Scientist: The target is the energy transducer TonB from Marinoscillum sp.: MKIFITFLTIVLSFCSFAQGDRVQINELFSELDSLLPTDQTITITETYEESAPQFPGGIVEFYKYVQSSLEYPVIAKSLNIEGRVILSFEILADGTVNKDSVKILNSPSEHLNKEAIRLIANSPEWIPATRSKAGNTPIPIAVRMALPILFRID

The starting design is an 82-residue minibinder: MIEILKLAMKAIRKQFKKEIKKLKGKPIKELLVPVYLKFPGGPEFRYVMMLDPGKDLEEIEEQFEEAMEAVEKEIEEEIEEQ

This is the structural model for those sequences.
């Protein structure tokens, strides 16, 4: 009888700066092994170096893009609907947003969803994520982003 | 797979809380939390969560939990569709 063990690798990249450019939470999870039933085995996957996607000029420029482009939906404004819309979307290896991949993961109201999707679908090109095994040249990869867009009436 | 997903998400939440406390009082421009789950013989999920660092740890933790719940639910739904 073969037991199939869920092979789970949690890789968090962490880079911390006092003056702060990019901070990634990087960790190795040996703790997960202690939480599994004793008849299961967790194999640590290969170690690799990653860089996350980067908006040109950094996250500040991304939120400036959002702030300058956001058209608050009239119905949402009239109903005082505010909050964070959590979206996911794929950034392709060439840095473009895959417009068909944009999803609402969580939203305070349907009235915000079209505008949130429009903002992401019209995003300028990103610097793509990269991945390499230790000692090898990094290559661009597609990754899925998840991020909040804040809708606030001011 | 769902049980392992829940354990993995719990572990990520614990480690995030440990790491974010190390950043207390420091200016941060960009906060990224990669989430990578590979199930043997099964699907692979790769997310990069991008969070607004805001002004304090409480705001960061709120955003993190909102995003984690959303990502976890998406992964759970994808697993159940298979």
């Amino acid at each position: 009888m073969k037991i199939f063990i869920t092979f789970l690798t949690i890789v968090l990249s962490f880079c911390s700066f006092a003056q702060g450019d990019r901070v990634q939470i990087n960790e190795l999870f040996s703790e997960l092994d202690s939480l599994l039933p004793t008849d299961q085995t967790i194999t640590i996957t290969e170690t690799y170096e990653e860089s996350a996607p980067q908006f040109p000029g950094g996250i500040v420029e991304f939120y400036k893009y959002v702030q300058s482009s956001l058209e608050y939906p009239v119905i949402a404004k009239s109903l005082n609907i505010e909050g964070r819309v959590i979206l996911s979307f794929e950034i392709l290896a060439d840095g473009t947003v895959n417009k068909d991949s944009v999803k609402i993961l969580n939203s305070p109201s349907e009235h915000l969803n079209k505008e949130a999707i429009r903002l992401i679908a019209n995003s300028p090109e990103w610097i793509p994520a990269t991945r390499s095994k230790a000692g090898n040249t990094p290559i661009p990869i597609a990754v899925r982003m998840a991020l909040p867009i804040l809708f606030r009436i001011d | 797979m769902i049980e392992i997903l829940k354990l993995a998400m719990k572990a990520i939440r614990k480690q995030f809380k440990k790491e974010i406390k190390k950043l207390k009082g420091k200016p941060i421009k960009e906060l990224l939390v990669p989430v990578y789950l590979k199930f043997p013989g099964g699907p692979e999920f790769r997310y990069v969560m991008m969070l607004d660092p805001g002004k304090d740890l409480e705001e960061i933790e709120e955003q993190f939990e909102e995003a984690m719940e959303a990502v976890e639910k998406e992964i759970e739904e994808e697993i159940e569709e298979q």

What does the site look like?

Colleague: The binder's two strands pair with target strands around Val23 and Ala146. Its first helix lies near target Leu35, its second near target Arg84 and Ile86. All structures and binding effects here are computed, not measured.

Scientist: What does K29Y/E30Y do in the first round?

Colleague: It ranks worse. Where the binder enters its first strand, Lys29 and Glu30 form salt bridges with target Asp21 and Arg22. Tyrosines cannot replace those charges, a plausible cost, though the mutant's pose is too uncertain to interpret.

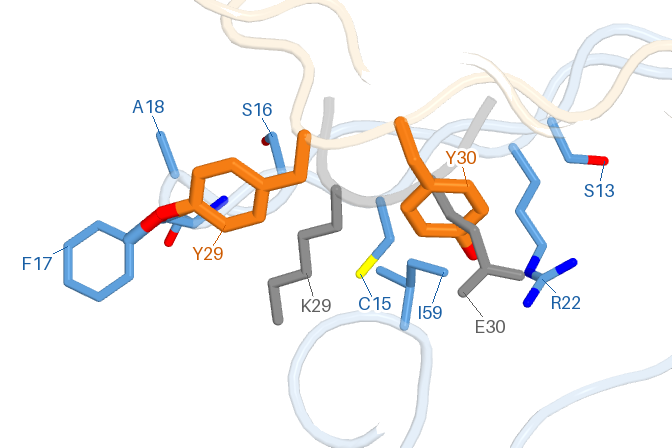
K29Y/E30Y near target Arg22 and Ile59, with old side chains gray, new ones orange and target residues blue. Dashes in these pictures mark polar contacts in a single prediction; some don't hold up in repeat predictions, and the text doesn't count them.

Scientist: And K38V/A70I?

Colleague: That pair is predicted to be deleterious. Lys38, on the first strand, hardly reaches the target, while Ala70, on the second helix, rests against target Ile86 and Leu105. Isoleucine might crowd that spot, but no reliable pose emerges.

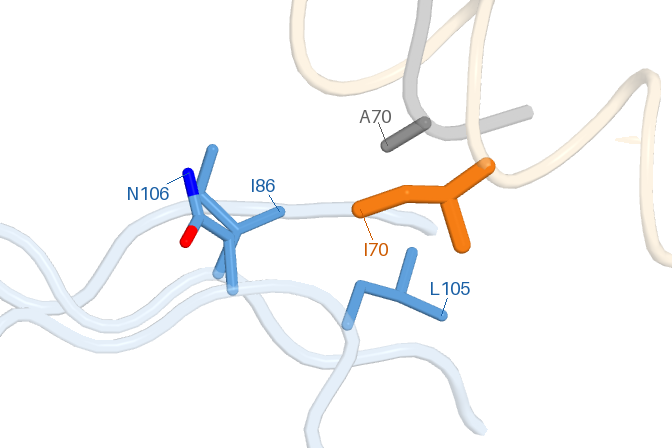
A70I beside target Ile86, Leu105 and Asn106.

Scientist: What about R46W/A67Y?

Colleague: It ranks lower. On the binder's second strand, Trp46 trades arginine's salt bridge with target Glu50 for packing and backbone bonding. Tyr67, on the second helix, reaches target Ile86 and Pro148, but the pose shifts. Either the lost charge or the added bulk could be responsible.

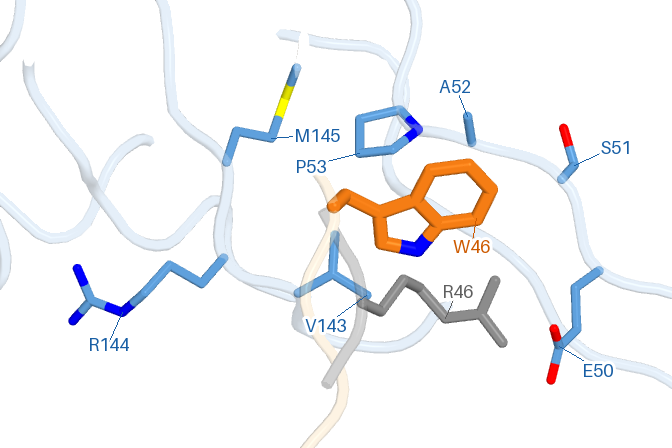
R46W near target Glu50, Ala52 and Val143.

Scientist: How does I12V/E66R fare?

Colleague: It is expected to hurt. Val12, on the first helix, gains packing against target Leu12 and Phe14. However, binder position 66 loses its salt bridge with target Arg84 and now brings a like charge nearby, the likelier problem.

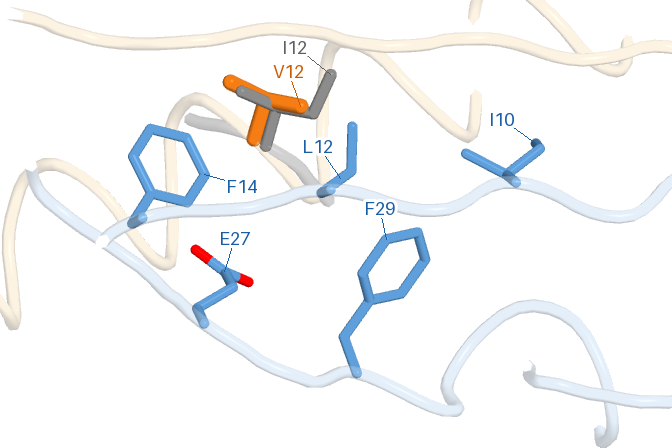
I12V near target Leu12 and Phe14.

Scientist: And L7I/Q15A, both on the first helix?

Colleague: The prediction is neutral, so the incumbent stays. Ile7 meets target Leu35 and Leu36 just as leucine does. Ala15 gives up glutamine's hydrogen bond to target Glu27 and the pose shifts, suggesting that bond is dispensable.

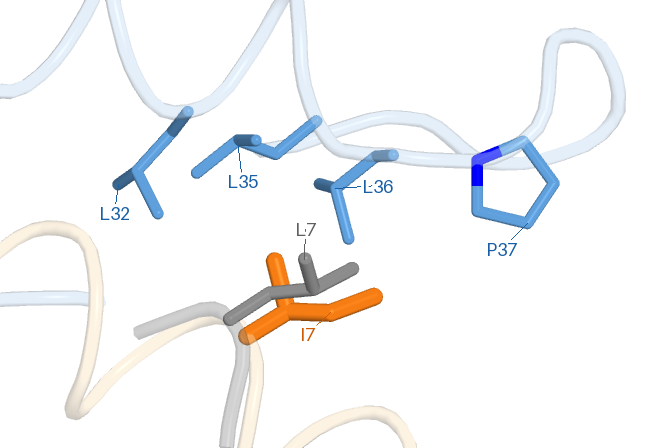
L7I beside target Leu35 and Leu36.

Scientist: What happens with E59Q/V71A?

Colleague: It ranks far worse, with no dependable pose. On the second helix, Glu59 only grazes target Arg84, and Val71 target Leu105 and Ala146. Such light contacts don't explain the drop; shrinking valine may weaken the binder's own core.

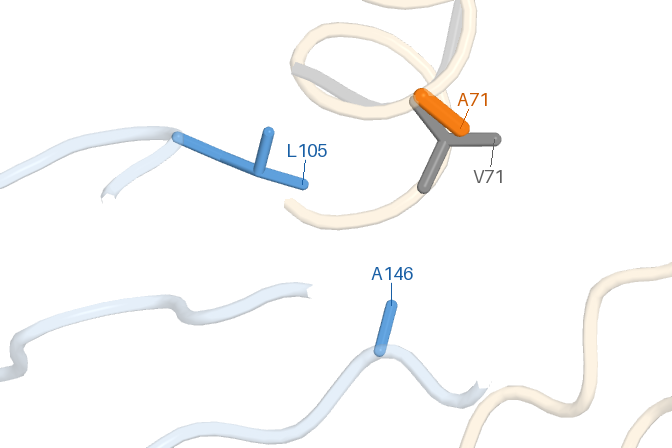
V71A near target Leu105 and Ala146.

Scientist: And P34L/M50F?

Colleague: The ranking falls. Position 34, on the first strand, makes little contact either way. On the second strand, Phe50 keeps the backbone bond to target Ala146 but leaves methionine's partners Phe62 and Trp126 for Ile59 and Met145, and the pose shifts. A rigid ring may fit this hydrophobic pocket less well.

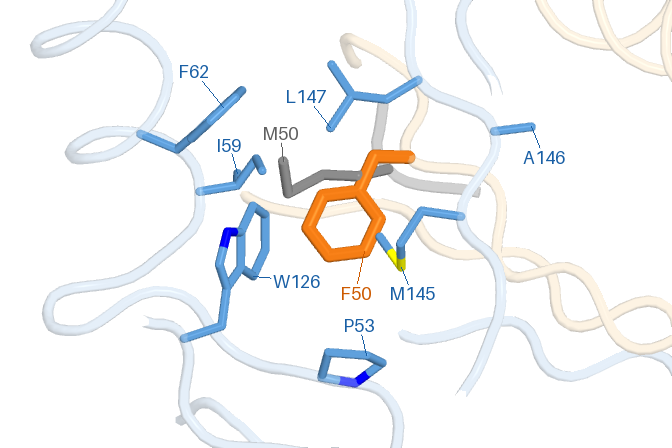
M50F among target Ile59, Phe62, Trp126 and Leu147.

Scientist: What does V48A do alone?

Colleague: It is predicted to be deleterious. Ala48 retains the second strand's backbone bonds to target Arg144 and Ala146 but loses valine's packing on target Ala52 and Val143. Binder Met50 loses contacts too, so valine probably helps seat this whole stretch.

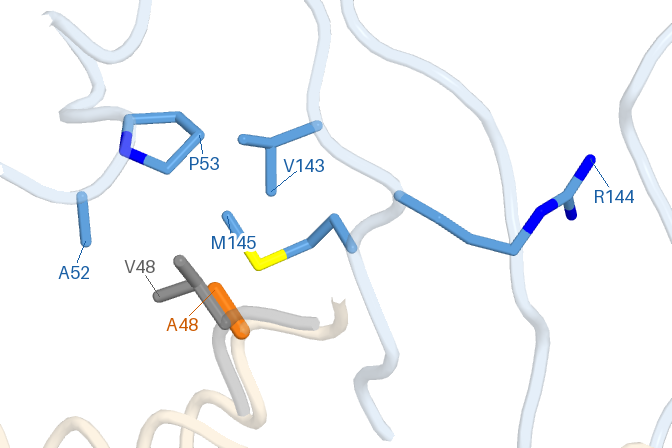
V48A near target Ala52, Val143 and Met145.

Scientist: How about I4E/Y36H?

Colleague: It ranks level with the incumbent and isn't kept. Glu4, on the first helix, gives up most of isoleucine's packing on target Thr6 and Leu8, which seems to matter little. His36, on the first strand, meets target Val11 as tyrosine does.

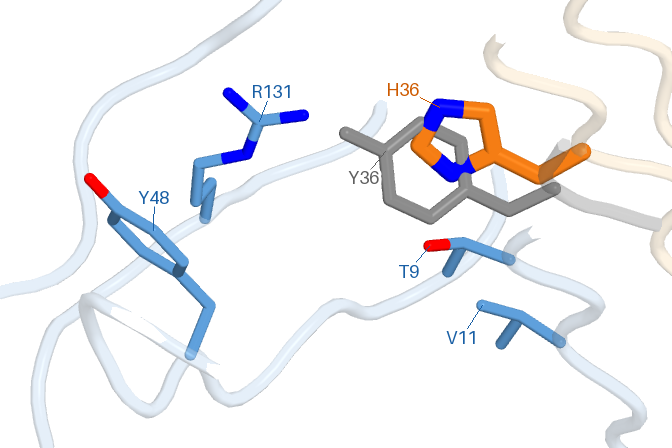
Y36H near target Thr9 and Val11.

Scientist: And A8M/E74Q?

Colleague: Predicted neutral, so the incumbent stands. Met8, on the first helix, merely brushes target Leu8, where alanine packs. Gln74, on the second, loses the salt bridge with target Lys103 but still lies against Leu105, so that charge pair looks optional.

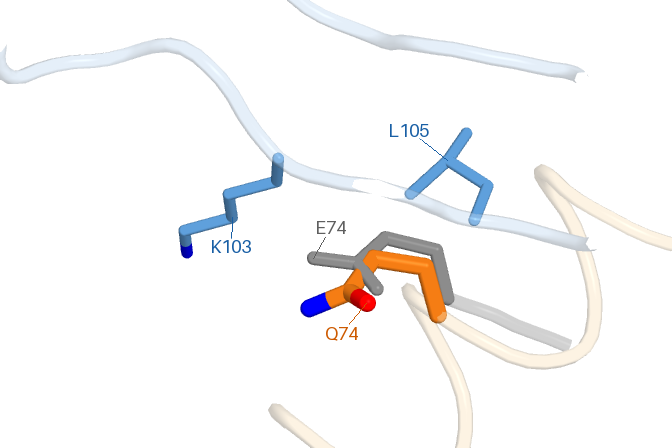
E74Q beside target Lys103 and Leu105.

Scientist: What of E19R/M50P?

Colleague: It ranks worse. Arg19, on the first helix, turns repulsion from target Glu27 into a salt bridge. But Pro50 has no amide hydrogen, the backbone bond to target Ala146 disappears, and the pose shifts. Broken strand pairing probably outweighs the new attraction.

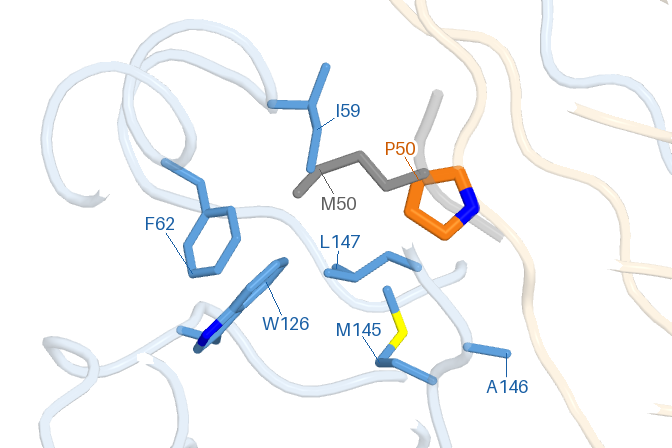
M50P near target Met145, Ala146 and Leu147.

Scientist: And Y36N/M49I?

Colleague: It ranks higher and becomes the incumbent. Asn36 drops tyrosine's contact with target Val11 and sits loosely near Thr9 and Glu50. Ile49, like methionine, scarcely meets target Ala146. The contacts don't explain the gain, although branched isoleucine may favor the strand shape.

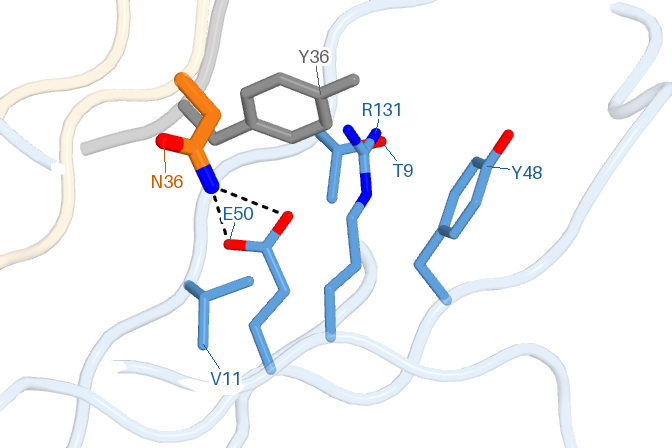
Y36N near target Thr9, Val11 and Glu50.

Scientist: On that design, what does Q15R/D52M do?

Colleague: It is predicted to be beneficial, and both mutations carry forward. Arg15 keeps glutamine's contact with target Leu28, reaches Glu31 and hydrogen-bonds to the Asn26 backbone. In the loop after the binder's second strand, Asp52 lies against target Tyr63, whereas Met52 meets Ile59 and Phe62. Removing a charge from that hydrophobic patch could help, but the credit can't be divided.

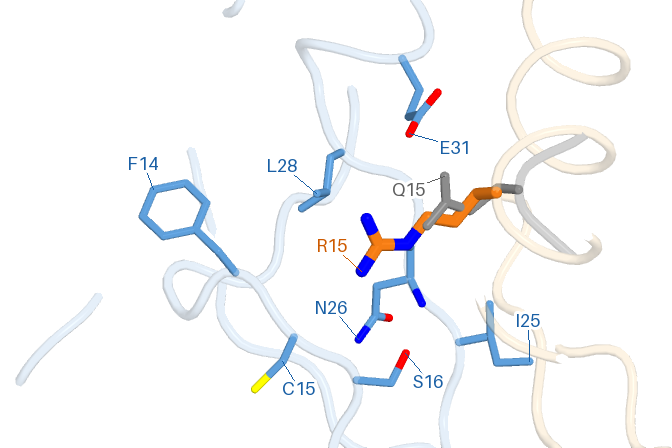
Q15R near target Asn26, Leu28 and Glu31.

Scientist: What about A67V alone?

Colleague: It ranks better and joins the incumbent. Alanine hardly reaches target Ile86, while valine nestles against Ile86, Ala146 and Pro148. It apparently fills a small hydrophobic gap, one that the earlier tyrosine may overfill.

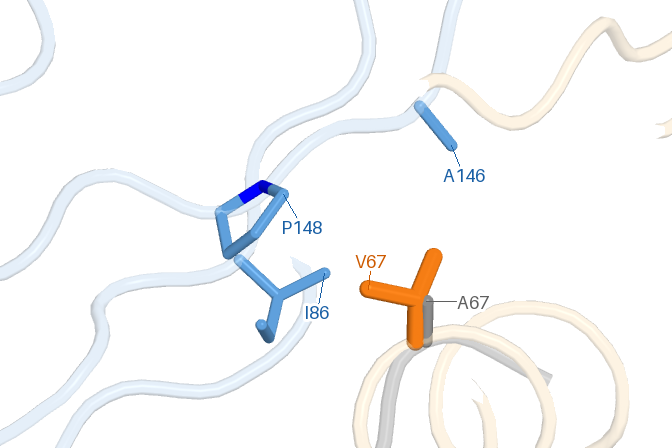
A67V among target Ile86, Ala146 and Pro148.

Scientist: And E30P/E74D?

Colleague: This is expected to hurt, so it is dropped. Asp74 preserves glutamate's contacts with target Lys103 and Leu105. Pro30 loses the backbone bonds to target Asp21 and Val23 and the Arg22 salt bridge, and the pose shifts, making proline the likelier cause.

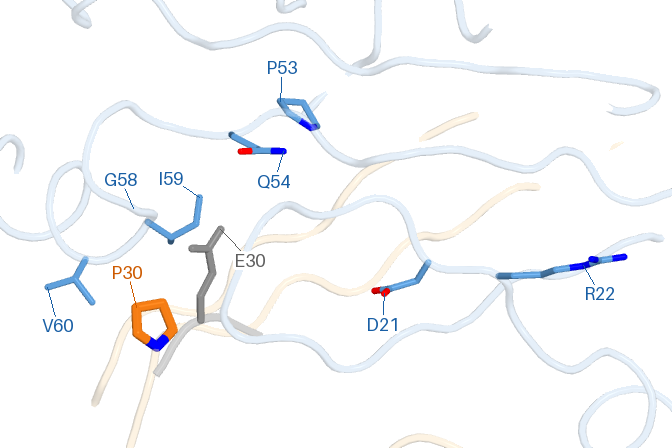
E30P near target Asp21, Arg22 and Ile59.

Scientist: How does Y47N/V48Y do?

Colleague: It ranks below the incumbent. Asn47 gives up most of tyrosine's packing on target Arg144. Tyr48 keeps valine's contacts and adds a hydrogen bond to target Glu50, so the loss at 47 may be responsible, though bulk at 48 can't be excluded.

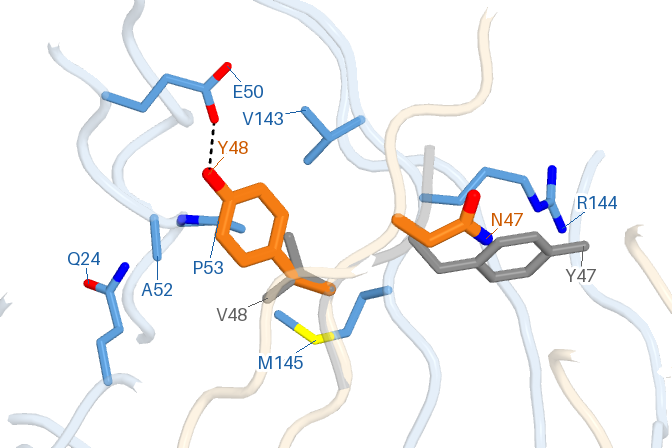
Y47N/V48Y near target Glu50, Val143 and Arg144.

Scientist: Which design is best overall?

Colleague: The one carrying Q15R/Y36N/M49I/D52M/A67V, which ranks far better than the start and has a confidently predicted interface: MIEILKLAMKAIRKRFKKEIKKLKGKPIKELLVPVNLKFPGGPEFRYVIMLMPGKDLEEIEEQFEEVMEAVEKEIEEEIEEQ

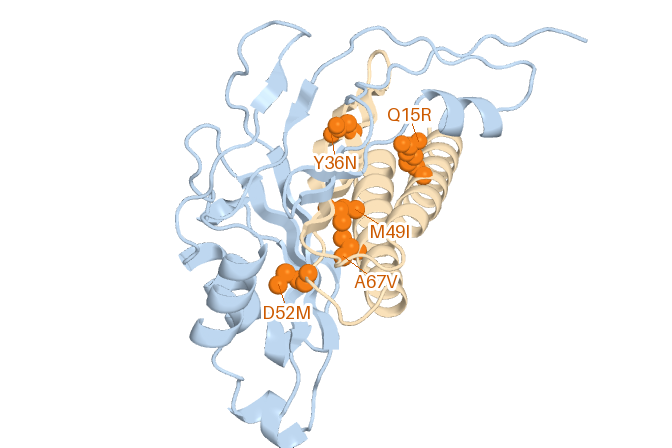
The final complex, with the target pale blue, the binder pale orange and side chains that differ from the start as orange spheres.

Scientist: So what does this target want from a binder?

Colleague: The predictions favor two paired strands, with binder positions 30 and 32 bonding to the target's backbone from Asp21 to Ile25, and 48 and 50 to target Arg144 and Ala146. Around them, they favor medium-sized hydrophobic side chains. The clearest cases, tested singly, are valine over alanine at binder positions 48 and 67. Methionines at 50 and 52 suit the patch around target Ile59 and Phe62.

Evidence from paired mutations is less certain. It supports keeping binder Glu30 and Glu66 opposite target Arg22 and Arg84, Arg46 opposite target Glu50, and Tyr47 against target Arg144, along with the binder's Arg15, Asn36 and Ile49. Binder positions 4, 7, 8 and 74 look tolerant.

The predictions argue against proline in the paired strands, rings at binder positions 30 and 50, a positive charge at 66, and large side chains at 67 or 70. They also suggest leaving binder Glu59 and Val71 alone, however modest their contacts look.